Changes to an antibody Fv against bacterial large ribosomal subunit protein bL17

Target, bL17: MRHKHGYRKLNRTSSHRKALLKNLAIAIINEERIETTLPKAKTLRSYVEKLVTKARVGDFNAHRAIFQYLQDKEATKKLLNEIAPKFVGVNGGYTRVIKTRLRRGDASQMAFIEFVK

Starting Fv, with heavy (HC) and light (LC) chains each numbered sequentially: VH: DVQLQESGPSLVKPSQTLSLTCSVTGDSETSGAWSWIRKFPGNRLEYMGYVIFDGDTYYNPSLKSRISITRDTSKNQYYLDLNSVTTEDTATYYCANFNLDYWGQGTLVTVSA VL: DIVLTQSPATLSVTPGNSVSLSCRASQSYAYYLHWYQQKSHESPRLLIKYLDKRVSGIPSRFRGRGRGTRFRLSINSVETEDFGMYFCQQWVYLIRTFGGGTKLEIK

Co-folded model of the target and the binder:
Amino acid sequence: MRHKHGYRKLNRTSSHRKALLKNLAIAIINEERIETTLPKAKTLRSYVEKLVTKARVGDFNAHRAIFQYLQDKEATKKLLNEIAPKFVGVNGGYTRVIKTRLRRGDASQMAFIEFVK
Amino acid sequence: DVQLQESGPSLVKPSQTLSLTCSVTGDSETSGAWSWIRKFPGNRLEYMGYVIFDGDTYYNPSLKSRISITRDTSKNQYYLDLNSVTTEDTATYYCANFNLDYWGQGTLVTVSA
Amino acid sequence: DIVLTQSPATLSVTPGNSVSLSCRASQSYAYYLHWYQQKSHESPRLLIKYLDKRVSGIPSRFRGRGRGTRFRLSINSVETEDFGMYFCQQWVYLIRTFGGGTKLEIK
Repeated sequence: MRHKHGYRKLNRTSSHRKALLKNLAIAIINEERIETTLPKAKTLRSYVEKLVTKARVGDFNAHRAIFQYLQDKEATKKLLNEIAPKFVGVNGGYTRVIKTRLRRGDASQMAFIEFVK
Repeated sequence: DVQLQESGPSLVKPSQTLSLTCSVTGDSETSGAWSWIRKFPGNRLEYMGYVIFDGDTYYNPSLKSRISITRDTSKNQYYLDLNSVTTEDTATYYCANFNLDYWGQGTLVTVSA
Repeated sequence: DIVLTQSPATLSVTPGNSVSLSCRASQSYAYYLHWYQQKSHESPRLLIKYLDKRVSGIPSRFRGRGRGTRFRLSINSVETEDFGMYFCQQWVYLIRTFGGGTKLEIK
């Protein structure tokens, strides 16, 4: 459970965390609002807002970059065509995180994350 | 930089299939995306469609099922097939990259009996 | 469906004078509007991308502007090499439309 040394830091990169974040990003792109734990929502916010910033350029390089992150054709198309164009001219703040409830069982703080438009 | 060149017949008879080739140099086809555009007599431009690296395509609804855009990654070539042509398909045909900032020189295709 | 309407169809101008070419869109995707020039026997050339960003090598006399669904290309002090066709083009990744064009000709 404890983390403390540089050597151990290098071993803490997890492909599971990358896959989780990708799947959450696909979910919020498809649903435009999802519920997850507060820590996941905050991490997802940073990740998704970087994707929106890349996607709103709208050229082929943007398409390639988004597809490389998401590896999902339909989410990539939706982000580029429907979501990101709404934020051209806006510097960040594309999403919001709203605390909701405590989850039964483990009392984890839950939250919505959603696109502000 | 990318260089594009169209090739194919300059004369096609009505009801036949118009087939053109776009040869691309200066970039990798496996990472690219390519468009076809035509310019009619009277200077109207029509975007025809594109193909991207995974084979996914978009076609202008005005061309419906008459159009096919395909690729051969081993040759760095992209193909336009337009079926059942009429004299109204007479135009200068251009290939271009996805962003439409690199264009070929164009090739005039005349459809007549 | 995005429809781009350019006006006028033809614009006659004496070199040295300034002009403004109009493009109107059926939907508001202002950032994704581009302008092309095409001279006789040449391929289209991109002038302005993303509403107002001149492509490298394009003279500063060319300026794009617009808001909402209304866009303009201004050419200050038209030069003889500027005559030809001008097209607006709007595209969001999968949606690609050209305007009908404006012919800029010598008066």

Every structure and change in binding described here was computed, and none was measured.

1. HC S31N + HC F98Y. HC Ser31 hydrogen-bonded through its backbone to target Arg64, and HC Phe98 lay against target Asp59 and Phe60. The pair was predicted to be harmless but no help, so the starting design remained the current lead. Tyr98 kept both contacts, while Asn31 lost the bond and only grazed target Phe60. Tyrosine apparently could stand in for phenylalanine.

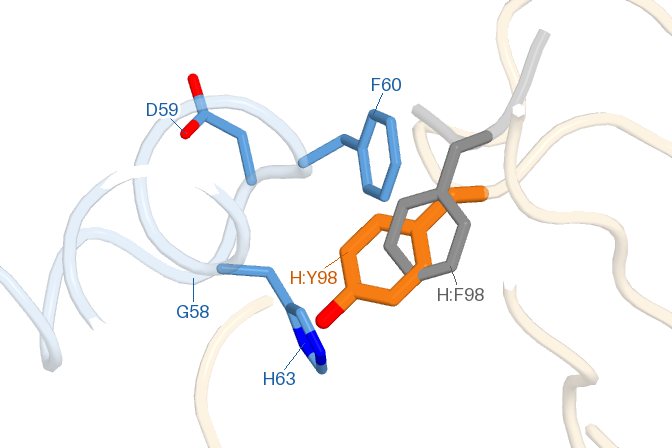
HC F98Y, with the old side chain gray, the new one orange, and target Gly58, Asp59, Phe60 and His63 blue. Here and below, any dashes link polar atoms that lie close in one sampled model; the text counts only contacts that most of the models share.

2. HC F98L + LC W91H. Both original rings touched target Asp59, with HC Phe98 also meeting target Phe60. The modelled interaction got weaker, and the variant was dropped. It could not be placed reliably, so its contacts were unknown. Shrinking two aromatic side chains may have left this patch poorly covered.

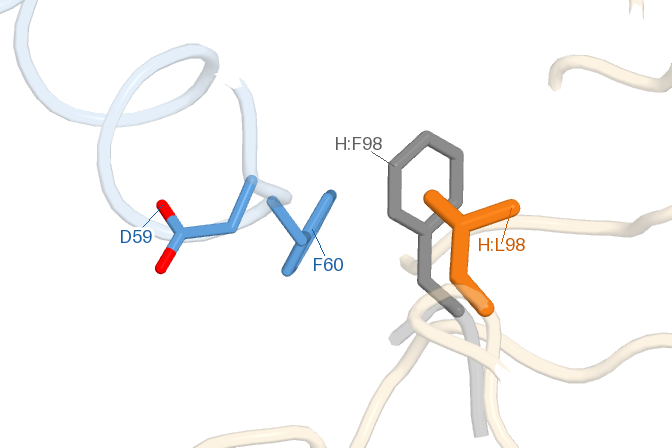
HC F98L beside target Asp59 and Phe60.

3. HC A33F + LC Y32S + LC L94Y. HC Ala33 touched target Phe60. LC Tyr32 hydrogen-bonded to the target's Arg56 backbone and contacted its Pro85 and Val88, while LC Leu94 met target Lys77 and Asn81. The predicted effect was negative, and nothing was kept. No dependable structure emerged, though crowding from the two larger residues or loss of the Tyr32 ring could have been responsible.

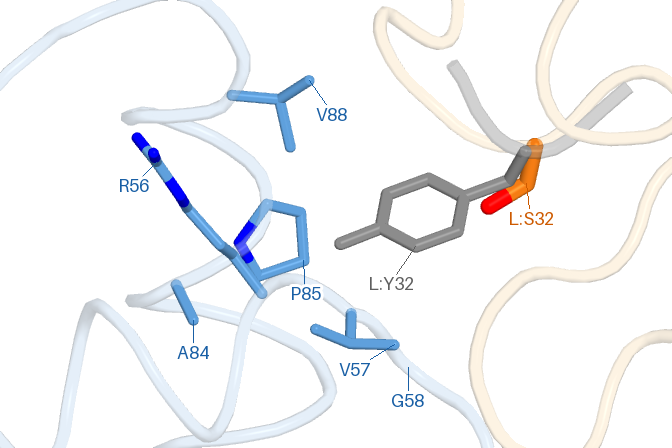
LC Y32S overlaid on the earlier design's pose, with target Arg56, Pro85 and Val88.

4. HC F98K + LC Y31N. HC Phe98 covered target Asp59 and Phe60, and LC Tyr31 rested on target Val88. This variant was predicted to be harmful and was discarded. Its binding geometry was uncertain. Lysine could in principle pair with target Asp59, but any such attraction seemingly did not make up for removing two rings.

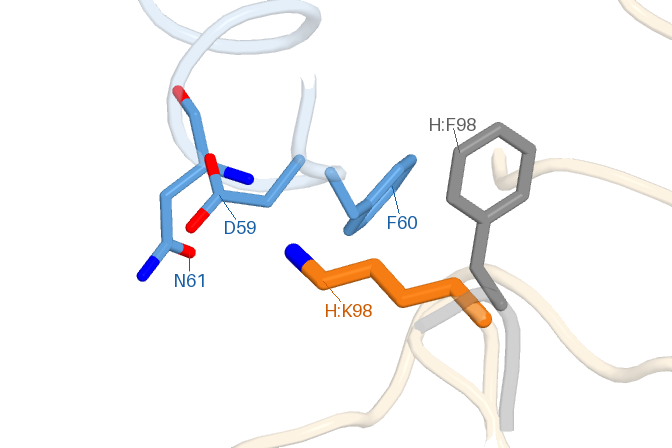
HC F98K superimposed on the earlier design's pose, near target Asp59, Phe60 and Asn61.

5. HC D54L + LC Y31D. HC Asp54 formed a salt bridge with target Lys73, and LC Tyr31 touched target Val88. Modelled binding weakened, leaving the current lead in place. Without a trustworthy pose, one could only suspect a mismatch: a greasy leucine near the target's lysine, or a charged aspartate near its valine.

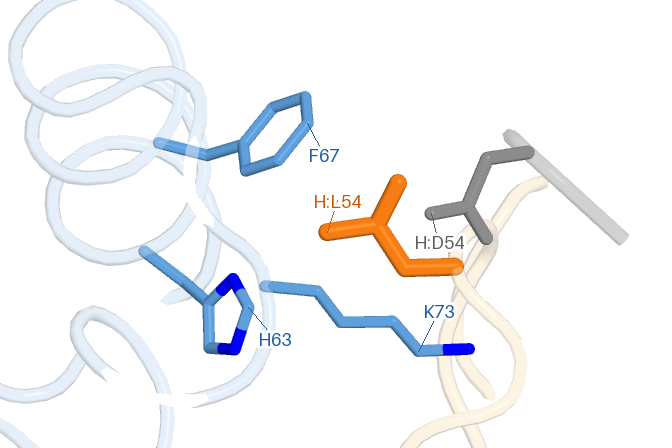
HC D54L with target His63, Phe67 and Lys73.

6. HC A33G + HC G55D. HC Ala33 sat against target Phe60, whereas HC Gly55 had no persistent target contact. The modelled interaction got stronger, and this became the current lead. Gly33 only brushed target Phe60, and Asp55 found no steady partner. Elsewhere, the HC Asp54 backbone gained a hydrogen bond to target Lys73, and LC Tyr93 gained a backbone-to-backbone bond with target Asn81. The benefit may therefore have come indirectly, from the loops settling differently.

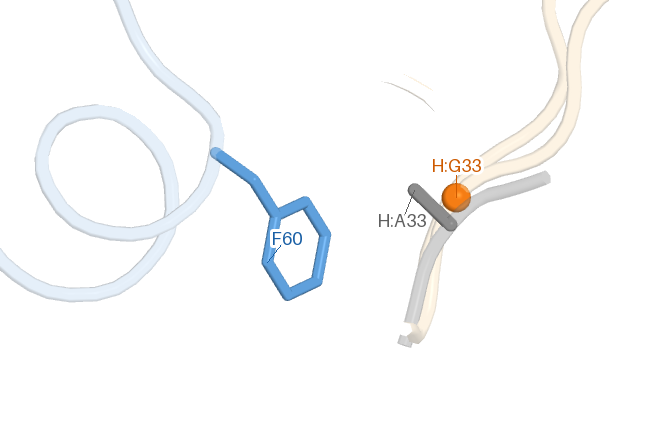
HC A33G next to target Phe60.

7. HC F98S + LC Y32M. HC Phe98 now touched target Asp59, Phe60 and His63. LC Tyr32 lay against target Arg56, Pro85 and Val88 and bonded to the Arg56 backbone. The predicted effect was strongly negative, so neither change survived. The model gave no clear arrangement, but serine was probably too small to replace a ring, and methionine lacked tyrosine's hydroxyl.

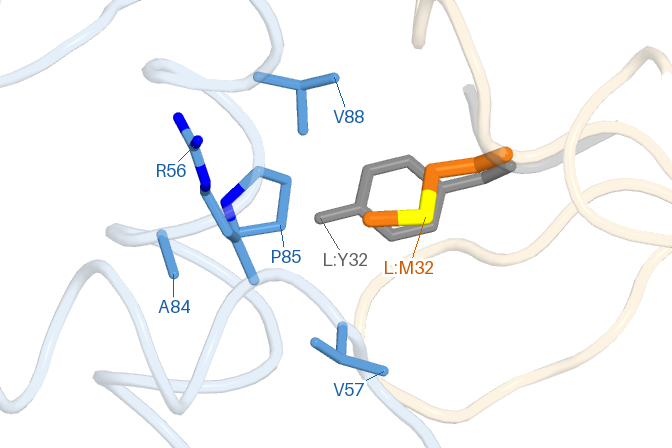
LC Y32M laid onto the earlier design's pose, with target Arg56, Pro85 and Val88.

8. HC I52V + HC D54G. HC Ile52 contacted target Phe60, while HC Asp54 leaned on target Lys73 and bonded to it through its own backbone. The modelled interaction became much stronger, making this the current lead. Val52 still reached target Phe60, and Gly54 retained the backbone bond. HC Tyr50 now met target His63, and HC Tyr58 gained contact with target Lys77 and a hydrogen bond to target Asn81. LC Tyr32 lost its bond to target Arg56 and its contact with target Pro85, and LC Tyr93 lost its recently gained bond. Trimming the second HC binding loop plausibly let its other residues sit closer.

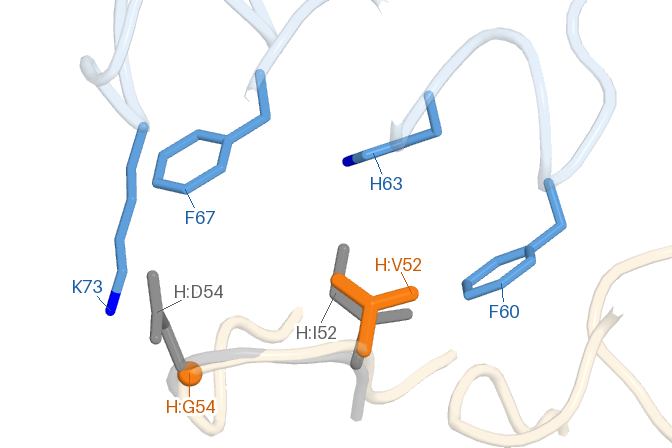
HC I52V + HC D54G among target Phe60, His63, Phe67 and Lys73.

9. HC G33R + LC Y50F. HC Gly33 skimmed target Phe60, and LC Tyr50 touched target Val57 and hydrogen-bonded to its backbone. Predicted to be very harmful, the pair was rejected. No reliable complex was obtained. Arginine may have been too bulky beside target Phe60, although the missing LC hydroxyl was not tested separately.

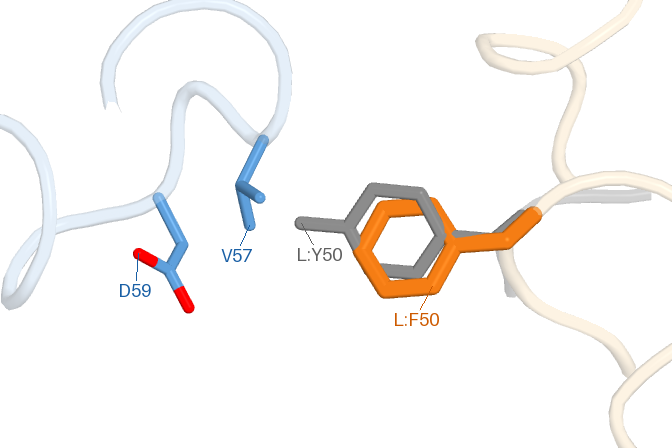
LC Y50F overlaid on the earlier design's pose, beside target Val57 and Asp59.

10. HC Y58W + LC R96Q. HC Tyr58 lay on target Lys77 and Asn81, hydrogen-bonding to the latter, and LC Arg96 bonded to the backbone of target Gly58. The modelled interaction got much weaker, and the current lead stood. Neither replacement held a steady contact. HC Tyr50 also left target His63, although LC Tyr32 recovered its earlier contacts. Both original hydrogen bonds probably depended on a reach and geometry that the replacements lacked.

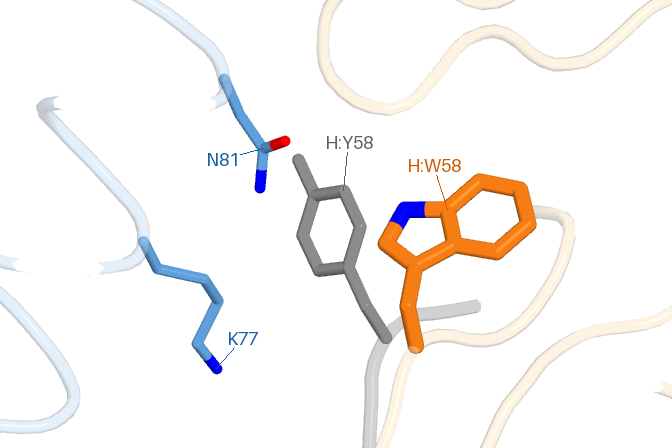
HC Y58W with target Lys77 and Asn81.

11. HC G33W + LC W91Q. HC Gly33 scarcely reached target Phe60, while LC Trp91 covered target Gly58 and Asp59 and bonded to the target's Val57 backbone. A large negative effect was predicted, and the variant was set aside. Its placement was unresolved. This fitted a shortage of room at HC position 33, but losing the broad LC ring could equally have explained it.

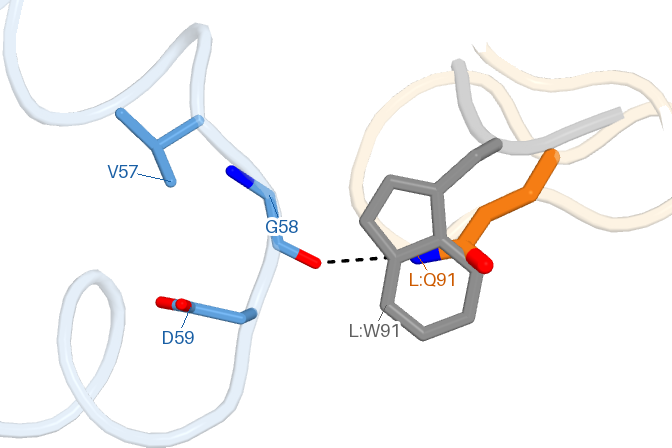
LC W91Q near target Val57, Gly58 and Asp59.

12. HC T57R + LC V92A. The HC Thr57 backbone bonded to target Lys77, and LC Val92 nestled against target Pro85 and Val88. Predicted binding fell sharply, so both changes were dropped. Neither new residue kept a stable contact, and HC Tyr50 and Tyr58 lost their gains from variant 8. Arginine may have been repelled by target Lys77, and alanine was probably too short for the nonpolar patch.

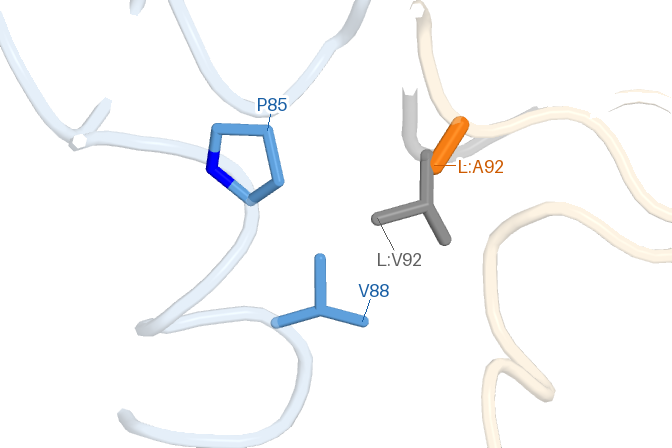
LC V92A beside target Pro85 and Val88.

13. HC F98Y + LC Y32W. HC Phe98 contacted target Asp59 and Phe60, and LC Tyr32 contacted target Arg56 and Val88. The modelled interaction was far weaker, and the current lead stayed. Yet Tyr98 added a hydrogen bond to target His63, and Trp32 added one to the target's Arg56 backbone. Meanwhile, HC Tyr50 replaced HC Tyr58 in bonding to target Asn81, LC Trp91 lost its bond to target Val57, and LC Tyr93 left target Pro85. The larger tryptophan may have displaced its neighbours, but the contacts did not explain so large a drop.

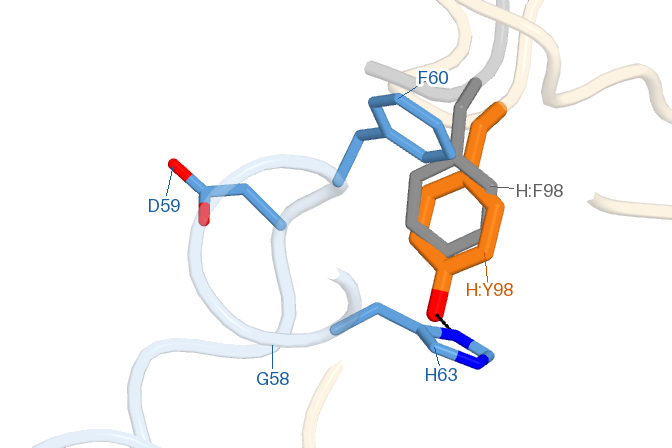
HC F98Y with target Gly58, Asp59, Phe60 and His63.

14. HC F98Y + HC N99D + LC Y50H. HC Phe98 rested on target Asp59 and Phe60, while HC Asn99 and LC Tyr50 bonded to the backbones of target Phe60 and Val57, respectively. The trio was predicted to be helpful and became the current lead. Tyr98 again touched and hydrogen-bonded to target His63, Asp99 kept the backbone bond despite sitting near the like-charged target Asp59, and LC His50 made no lasting contact. LC Tyr32 regained its bond to target Arg56 and LC Leu94 met target Lys77, while HC Tyr58 lost packing and LC Trp91 lost a hydrogen bond. The bond to target His63 may have contributed, but F98Y had also appeared in a neutral variant and a much weaker one, so it could not take the credit alone.

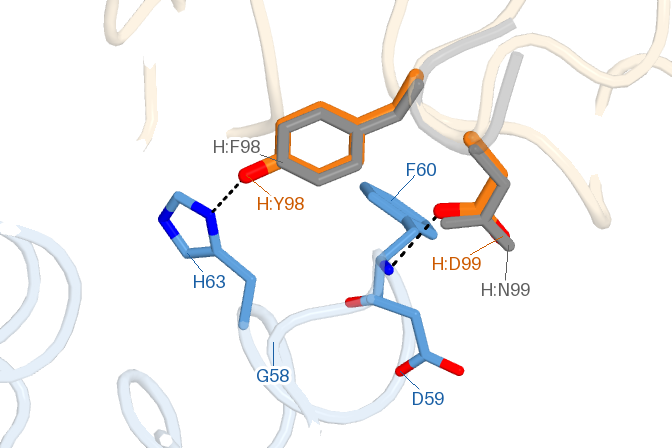
HC F98Y + HC N99D beside target Gly58, Asp59, Phe60 and His63.

15. HC Y98F + LC Y93H. HC Tyr98 touched target Asp59, Phe60 and His63, hydrogen-bonding to the last, and LC Tyr93 lay across target Asn81 and Pro85. The pair was predicted to be very harmful and was not kept. Phe98 lost target His63 altogether, while His93 stayed on target Pro85 and traded packing against target Asn81 for a bond to its backbone. Either the missing HC hydroxyl or the smaller LC ring could have been costly.

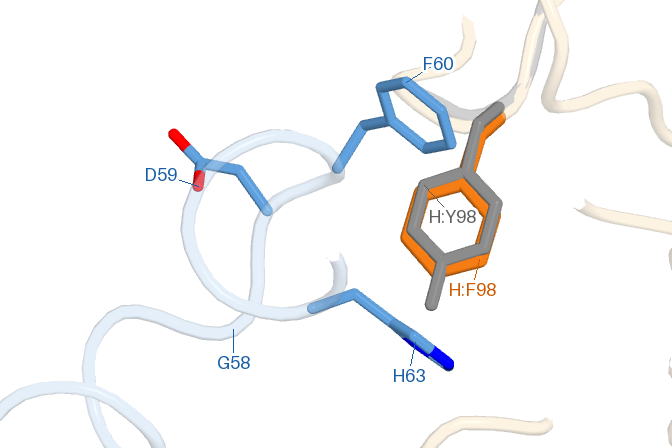
HC Y98F with target Gly58, Asp59, Phe60 and His63.

The best design overall was variant 14, with much stronger predicted binding than the start and a confidently modelled interface. It carried HC A33G + HC I52V + HC D54G + HC G55D + HC F98Y + HC N99D + LC Y50H.

Final Fv: VH: DVQLQESGPSLVKPSQTLSLTCSVTGDSETSGGWSWIRKFPGNRLEYMGYVVFGDDTYYNPSLKSRISITRDTSKNQYYLDLNSVTTEDTATYYCANYDLDYWGQGTLVTVSA VL: DIVLTQSPATLSVTPGNSVSLSCRASQSYAYYLHWYQQKSHESPRLLIKHLDKRVSGIPSRFRGRGRGTRFRLSINSVETEDFGMYFCQQWVYLIRTFGGGTKLEIK

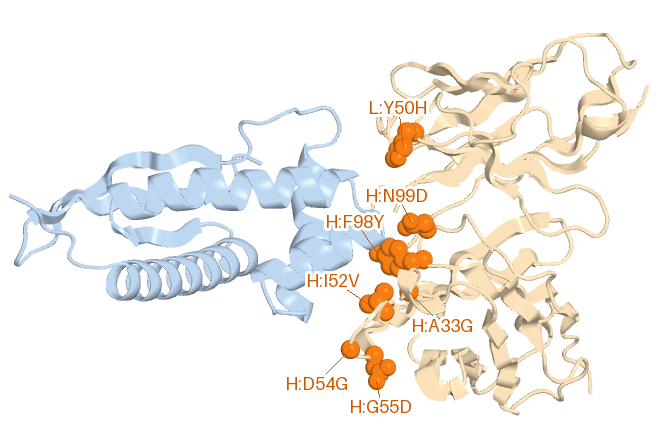
The whole final complex, with the target pale blue, the binder pale orange and side chains differing from the start as orange spheres.

Because changes always came in groups, preferences at single positions remained inferences. The predictions favored aromatic cover over the target's Asp59, Phe60, His63 and Phe67, supplied by HC Tyr50, Phe53 and Tyr98 and LC Trp91. Alongside those rings they favored small residues: glycine at HC 33 and 54, and valine at HC 52.

Target Lys73, Lys77 and Asn81 suited polar partners, namely backbone bonds from HC Gly54, HC Thr57 and LC Leu94, a hydrogen bond from HC Tyr58, and a salt bridge from HC Asp56 to target Lys77. Target Pro85 and Val88 suited the nonpolar surfaces of LC Tyr29, Tyr32, Val92 and Tyr93.

The predictions disfavored variants with bulk at HC 33, a nonaromatic residue at HC 98, arginine at HC 57, or smaller side chains at LC 31, 91 to 93, or 96. Bigger rings were no sure remedy either, since tyrosine was favored over tryptophan at both HC 58 and LC 32 in the combinations tried.